# A helical minibinder against a fructose transporter subunit

The starting design was an arginine-rich helical minibinder of 84 residues, with no well-defined predicted placement on its target, the PTS fructose transporter subunit IIA from Enterobacteriaceae. The structures and binding effects described here, however reasonable, were computed rather than measured.

Target sequence: MAALTASCIDLNIQGNGAYSVLKQLATMALQNGFITDSHQFLQTLLLREKMHSTGFGSGVAVPHGKSACVKQPFVLFARKAQAIDWKASDGEDVNCWICLGVPQSGEEDQVKIIGTLCRKIIHQDFIHQLQQGDADQVLALLNQTLSS

Starting design: MSERERERLRARLRPALRRFLREMKGQANAIKAKIRRARERGETGSPEFSFYKREFRFFYLLHMLLRDNEPIVVRVLLKRAISQ

Backbone model:
């Protein structure tokens, strides 16, 4: 997986619902050249959330999907000033999204990337940096976390 | 390894993974109950509450990861068993 660039981070996304947030994430993926079809990727993300929320707690969700429209494994980060309902398992609203996309054959990359995030998200200081850091700080944090 | 041997290994790996997932969900649910009780008592500022929230995030995300990728996890485990 290539390193995240500044265009993979958006700390001031808008909207008041899951559809709006996931659409912006799919648009970001398209604009970065990671996917060939933003509507197809959006549907993949929506279907995944419908199974059960990716909001794992403390204001963070991990929308993710495997799709033929994904050209390479990627991670995006989005933050919102005002948290919104994501049906998170701890009952808290979500204001940070770590979005992961992988190609149809990218199953091992998906497991590796989410597994790496698991080891970091258990630390409240990691969560705090995602919620409070500026773009450069968040970008550096995610690249440090996801580098081999 | 023959295709029949692969299928037998797959048949053993799926239930083992599903049992592990049930155990992890049980751990997450137990921790969620501790969080709920701490909120009801107004004890949300304690080190124990912070610890429970951290444990919950771990087990929930790990359970979500493995459940979402059950066929892929089985395939990866099978591939590693074949390559020894």
């Amino acid at each position: 997986m290539a390193a995240l660039t500044a265009s993979c981070i958006d700390l001031n996304i808008q909207g008041n619902g899951a559809y709006s947030v996931l659409k912006q994430l799919a648009t970001m993926a398209l604009q970065n050249g990671f996917i060939t079809d933003s509507h197809q990727f959006l549907q993949t993300l929506l279907l995944r959330e419908k199974m059960h929320s990716t909001g794992f707690g403390s204001g963070v969700a991990v929308p993710h999907g495997k799709s033929a429209c994904v050209k390479q494994p990627f991670v995006l980060f989005a933050r919102k000033a005002q948290a919104i309902d994501w049906k998170a398992s701890d009952g808290e609203d979500v204001n940070c999204w770590i979005c992961l996309g992988v190609p149809q054959s990218g199953e091992e990359d998906q497991v590796k990337i989410i597994g790496t995030l698991c080891r970091k998200i258990i630390h409240q200081d990691f969560i705090h940096q995602l919620q409070q850091g500026d773009a450069d700080q968040v970008l550096a944090l995610l690249n440090q976390t996801l580098s081999s | 390894m023959s295709e029949r041997e692969r299928e037998r290994l797959r048949a053993r790996l799926r239930p083992a993974l599903r049992r592990f997932l049930r155990e992890m969900k049980g751990q997450a649910n137990a921790i969620k109950a501790k969080i709920r009780r701490a909120r009801e008592r107004g004890e949300t500022g304690s080190p124990e509450f912070s610890f429970y929230k951290r444990e919950f995030r771990f087990f929930y995300l790990l359970h979500m990861l493995l459940r979402d990728n059950e066929p892929i996890v089985v395939r990866v485990l099978l591939k590693r068993a074949i390559s020894q």

## The acidic loop around target D90 and E92

The first mutant carried K53R in the binder's second helix, where the lysine had no contacts that could be assigned. It was expected to be a stronger binder and became the best design so far. R53 lay against target S58 and formed a salt bridge with target E92. Since the charge was unchanged, arginine's longer reach and broader hydrogen-bonding group probably helped settle the complex.

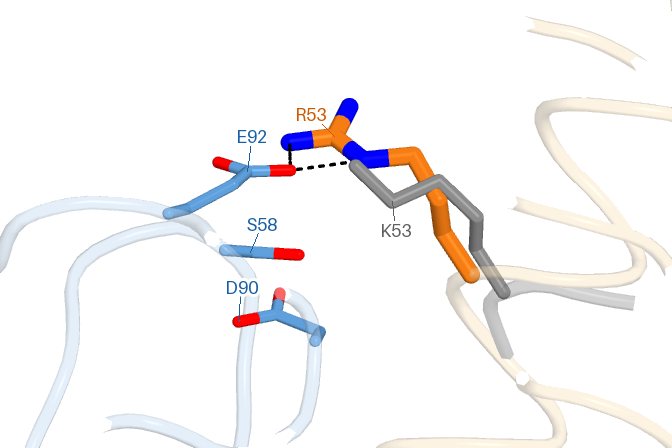
K53R near target S58, D90 and E92, with the old side chain gray, the new one orange and target residues blue. These views use one predicted model apiece and draw its polar contacts as dashes; the description keeps to bonds found in a majority of the models.

F56G removed a binder ring that rested on target S89 and D90. A much weaker binder was expected, and its placement became uncertain. Glycine offers no side chain for packing and may also have loosened the helix.

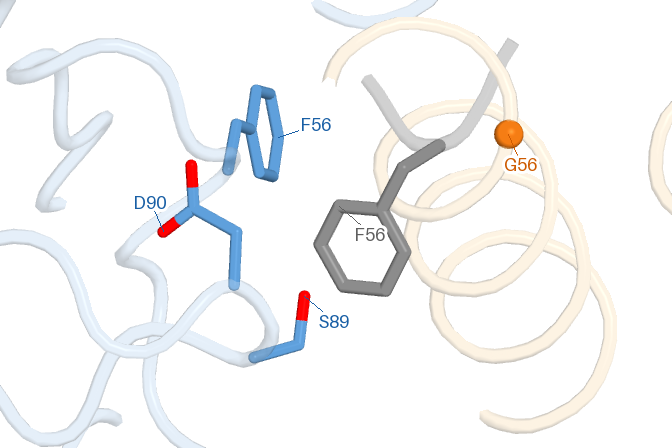
Binder F56G beside target F56, S89 and D90.

L61F enlarged a binder residue nestled among target F56, I114, L117, C118 and I121. This mutant was expected to be a far weaker binder, with no reliable bound arrangement. The hydrophobic pocket probably lacked room for a rigid ring.

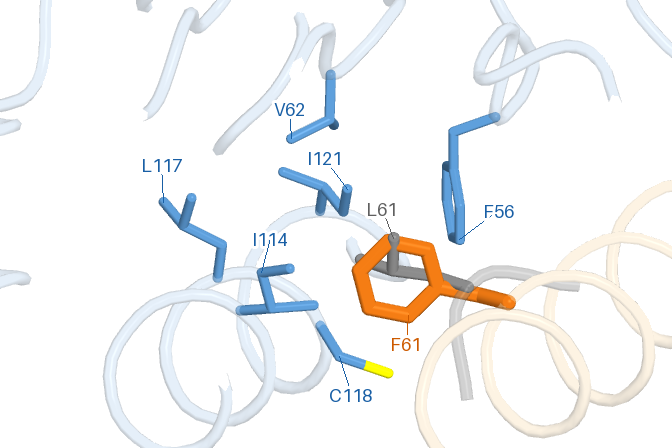
L61F among target F56, V62, I114, L117, C118 and I121.

In the binder's first helix, R39Y replaced an arginine that hydrogen-bonded to the backbone of target D90 and paired with target E92. The prediction was for a much weaker binder without a settled position. Tyrosine presumably could not make up for the lost positive charge.

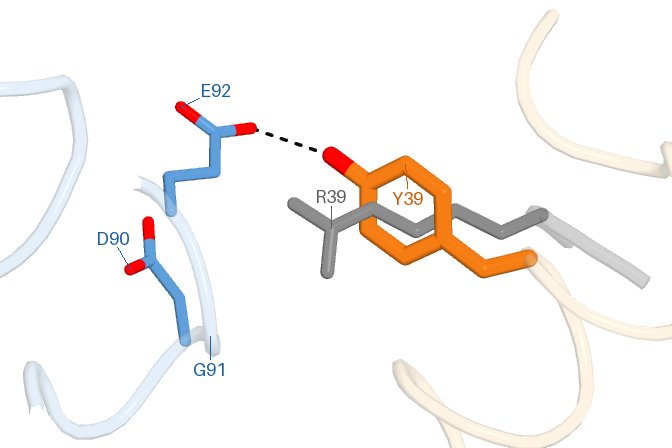
R39Y near target D90, G91 and E92.

R39N put a small amide in place of the same link to target D90 and E92. It too was expected to be a far weaker binder and could not be placed reliably. Polarity alone seemed insufficient without arginine's length and charge.

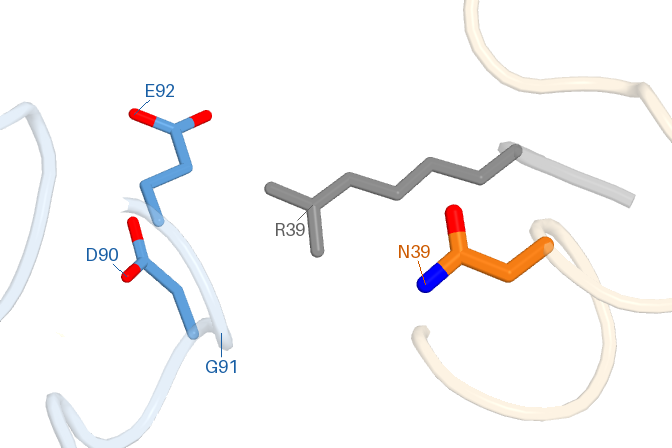
R39N near target D90, G91 and E92.

## The middle of the binder's second helix

F56Y, Y60Q and L65M came together. Binder F56 had touched target S89 and D90, and L65 had met target V111 and I114. Y60 had hydrogen-bonded to the backbone of target S53 while lying against target G55, F56 and S89. The combination was expected to be a much weaker binder, with no clear placement. Losing the Y60 ring was a plausible cause, but the mutations were not separated.

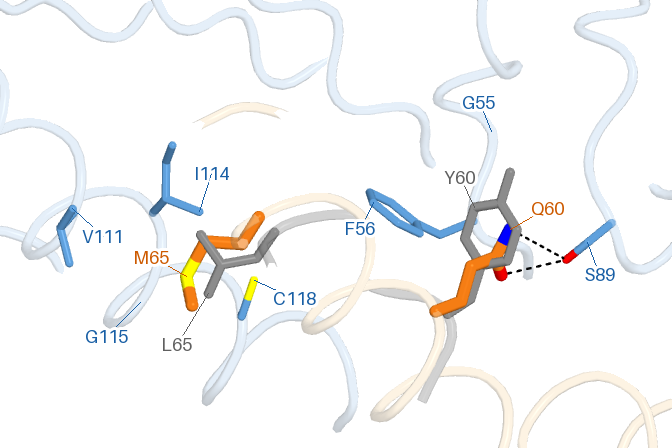
Y60Q and L65M near target G55, F56, S89, V111 and I114.

M64N shortened a binder side chain in contact with target T54 and V62. A far weaker binder was predicted, and the complex lost definition. Asparagine was probably too short and polar for this patch.

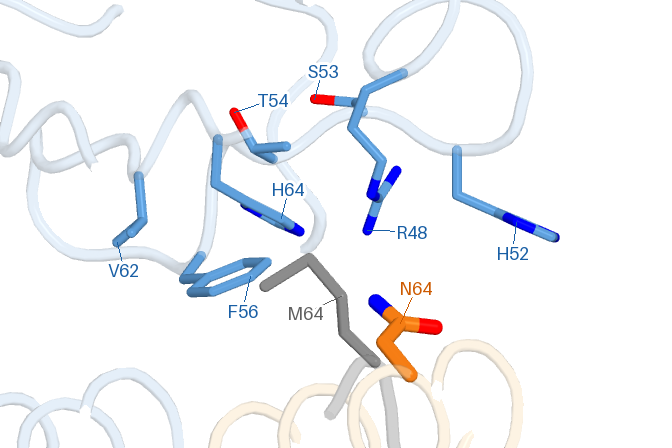
M64N near target R48, T54, V62 and H64.

F56H exchanged the binder ring on target S89 and D90 for a smaller, polar one. Expected to be a stronger binder, this mutant became the best design so far, carrying K53R and F56H. Histidine kept both contacts and may have suited the polar loop better. Elsewhere, binder R57 moved its packing and backbone hydrogen bond from target I121 to I122, M64 reached target H64, and L61 lost target I114.

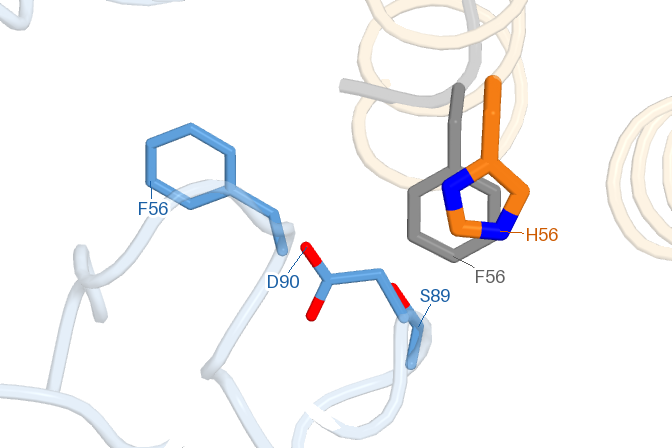
Binder F56H beside target F56, S89 and D90.

L62R added a charge where the binder's leucine had no lasting target contact. The mutant was expected to bind about as well as before and was not kept. R62 also found no steady partner, which probably explained the tolerance, although binder H56 gained a hydrogen bond to target S89.

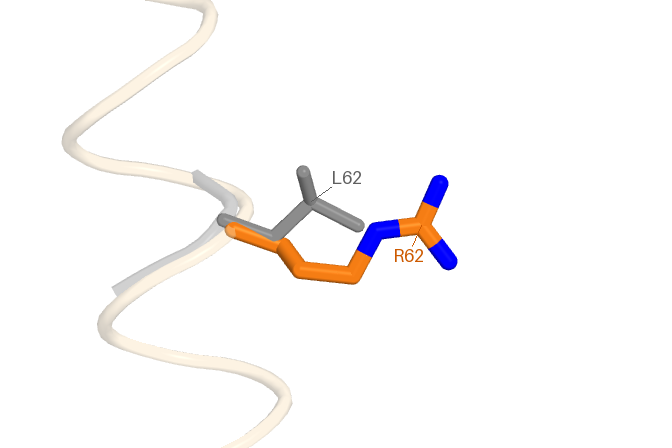
L62R, with no target residue close enough to be drawn.

## The arginines beside target S58

R53N replaced the binder arginine that now hydrogen-bonded to target S58 and formed a salt bridge with target E92. A weaker binder was expected. N53 made no persistent contact, apparently being too short to span the gap.

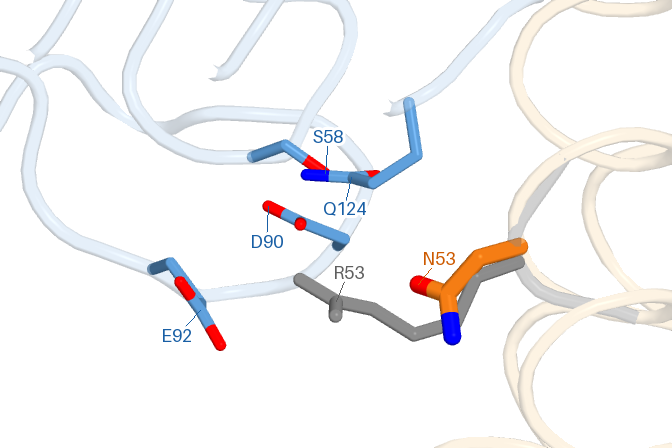
R53N near target S58, D90, E92 and Q124.

R57K altered a binder residue that lay against target F56, I122 and I127 and hydrogen-bonded to target S58 and the I122 backbone. The mutant was expected to be a far weaker binder, lacking a dependable placement. Lysine kept the charge but probably could not bridge both hydrogen-bond partners as arginine's flat guanidinium group did.

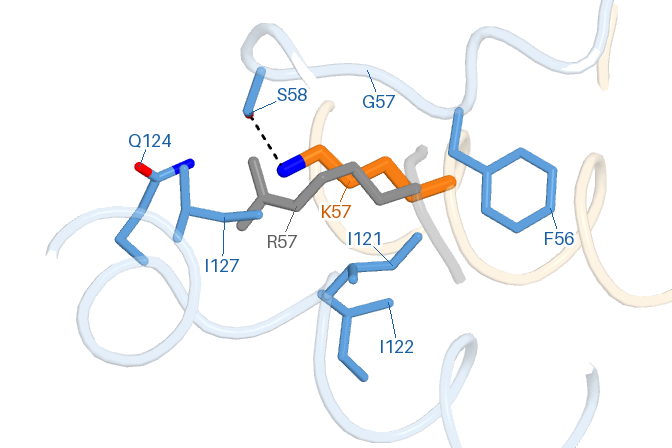
R57K among target F56, S58, I122 and I127.

The next mutant combined R57E, at that same site, with R67Y and D68N. Binder R67 had touched target H52, while D68 had packed and formed a salt bridge with target R48 and hydrogen-bonded to target H64. The expectation was a much weaker binder, and no clear complex emerged. Reversing the charge at 57 or removing it at 68 could have contributed, but no mutation was isolated.

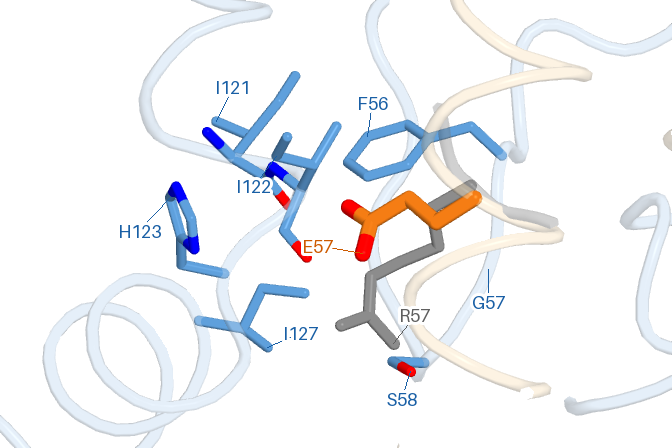
R57E, with the mutant laid onto the earlier design's pose, near target F56, S58, I122 and I127.

R53Y substituted an aromatic ring for the binder's link to target S58 and E92. This was predicted to be a far weaker binder, with an unresolved position. Like asparagine, tyrosine gave up the salt bridge, and its bulk may have added a further penalty.

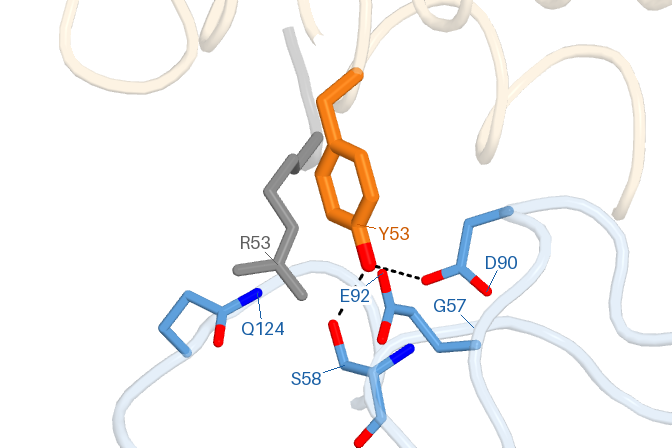
R53Y near target S58, D90, E92 and Q124.

R39H, H56Q and R57T were made together. Binder R39 had engaged target D90 and E92, H56 had touched target S89 and D90, and R57 had joined target S58 to the patch around I122. A much weaker binder was expected, with no trustworthy placement. Several neighboring attachments were probably disturbed at once, leaving each mutation's share unknown.

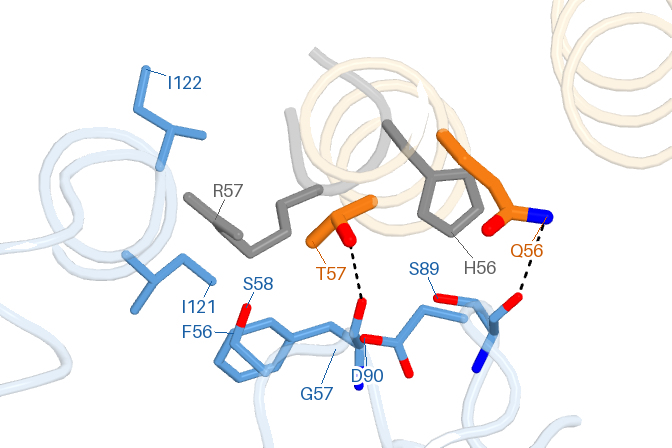
R57T and H56Q near target F56, S58, S89, D90 and I122.

R57H placed a ring where the binder's arginine met target F56, S58, I122 and I127. The mutant was expected to be a weaker binder. H57 hydrogen-bonded to target S58 and the F56 backbone and touched target F56, G57, D90 and I121, but no longer reached I122 or I127. Its flat, polar ring seemed a partial substitute for guanidinium. Binder H56 gained a hydrogen bond to target S89 and F58 met target C118, while R67 approached the like-charged target R48.

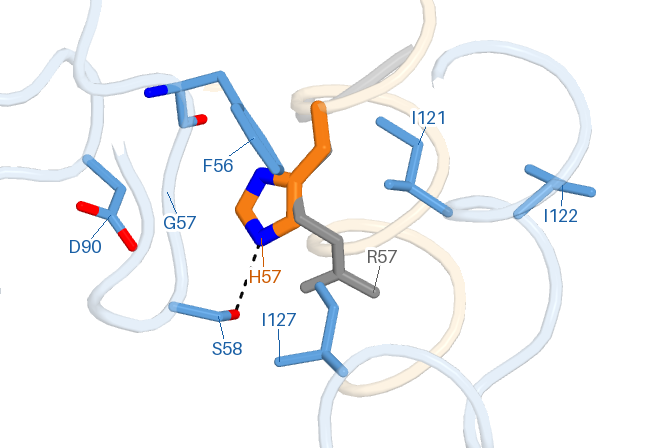
R57H among target F56, G57, S58, D90, I121 and I122.

## The surface around target H64 and the interface rim

N69F replaced a binder amide that hydrogen-bonded to target Q110 and touched target V111. The result was expected to be a stronger binder, and N69F joined K53R and F56H in the best design so far. The binder shifted, with F69 settling against target H64, V102 and I114. Binder L61, M64 and L65 gained contacts with target V62, R48 and H64, respectively. This packing apparently outweighed the loss of the R39 salt bridge to target E92, the H56 contact with target D90 and the L65 contact with target V111.

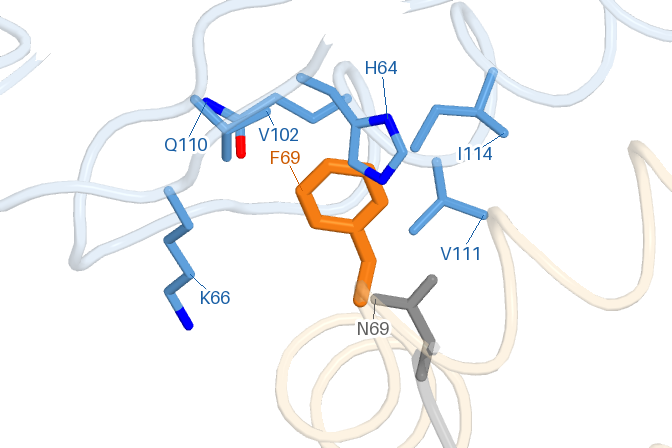
N69F near target H64, V102, Q110, V111 and I114.

S50A removed a binder hydroxyl at a position with no regular target partner. Neither a stronger nor a weaker binder was expected, and serine stayed. Alanine likewise made no steady contact, suggesting that the position lay outside the interface.

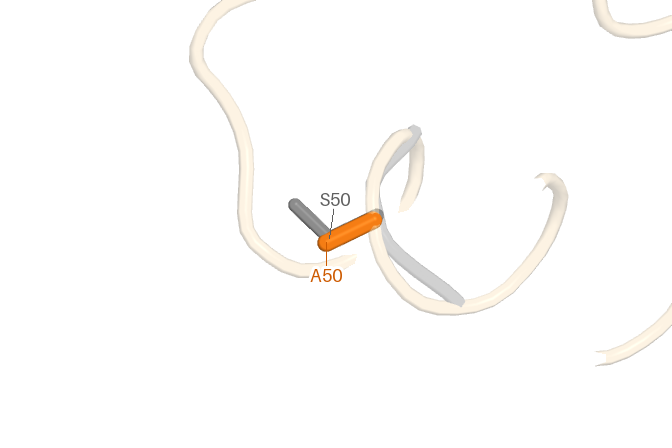
S50A, with no target residue near enough to be shown.

R37E, L62R and P71D were introduced together. R37, in the binder's first helix, had no sustained target contact, while L62 and P71 only grazed target C118 and K66, respectively. This mutant was expected to be a stronger binder, and all three mutations were kept. Binder R62 and F58 now rested on target C118, E37 remained unengaged, and D71 still only brushed target K66. These modest changes did not clearly explain the gain. L62R alone had been neutral in an earlier design, and no single mutation could be credited.

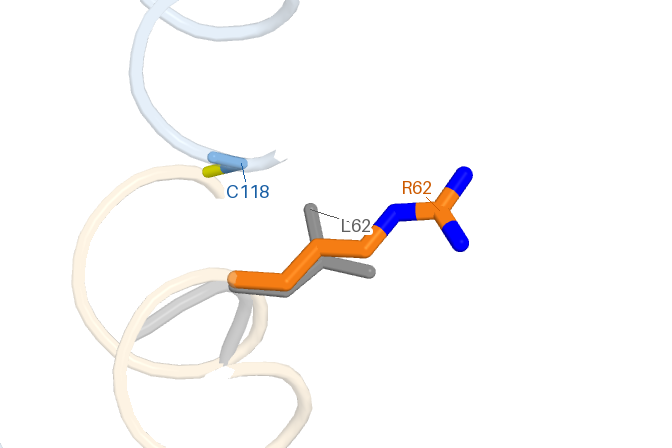
L62R beside target C118.

M64I put a branched side chain where the binder's methionine lay across target R48, T54 and H64. A weaker binder was predicted, so methionine stayed. I64 retained only target T54, and binder F58 lost target C118. As with asparagine, the shorter side chain probably lacked methionine's flexible reach.

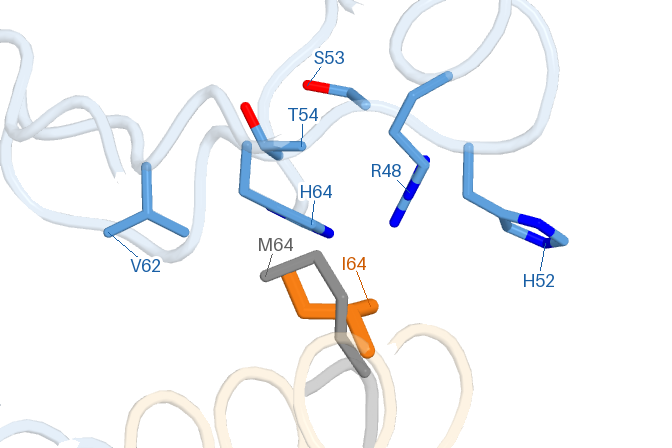
M64I near target R48, T54, V62 and H64.

## The interface as a whole

The best design overall carried R37E, K53R, F56H, L62R, N69F and P71D. It was expected to be a far stronger binder than the starting design, with a well-defined predicted interface along its second helix.

Final design: MSERERERLRARLRPALRRFLREMKGQANAIKAKIREARERGETGSPEFSFYRREHRFFYLRHMLLRDFEDIVVRVLLKRAISQ

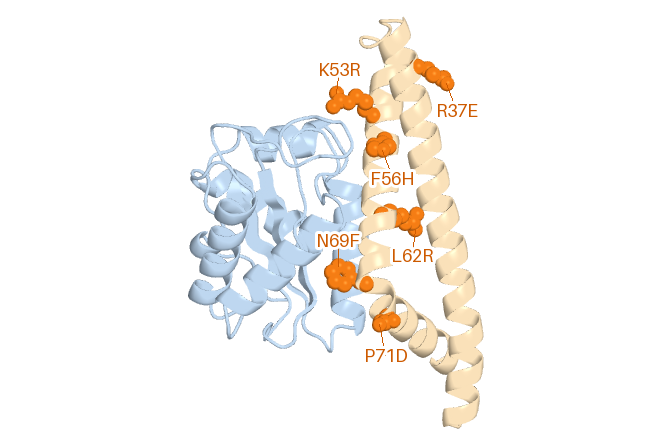
The final complex, with the target pale blue, the binder pale orange and side chains that differ from the start as orange spheres.

The predictions favored a helix with a closely fitted hydrophobic center. Binder L61 occupied the pocket formed by target F56, V62, C118 and I121, beside the aromatic Y60. Flexible M64, aliphatic L65 and aromatic F69 gathered around target H64, while F58 and R62 covered target C118.

Polar contacts flanked that center. The predictions favored arginine at binder 53, facing target S58, D90 and E92, histidine at 56 against target S89, and arginine at 57 between target S58 and I122. Arginine was also preferred at 39, though it was tested only before the binder shifted. Farther along, binder D68 paired with target R48, and I72, R75, V76 and R80 met the target stretch from G106 to V111, but none of these was tested alone.

The predictions disfavored replacing the arginines at binder 39, 53 and 57, even with lysine at the latter two. They also argued against glycine at 56, phenylalanine at 61, and a short polar or branched side chain at 64. Matching charge or hydrophobicity appeared to be insufficient unless the side chain also had suitable reach and shape.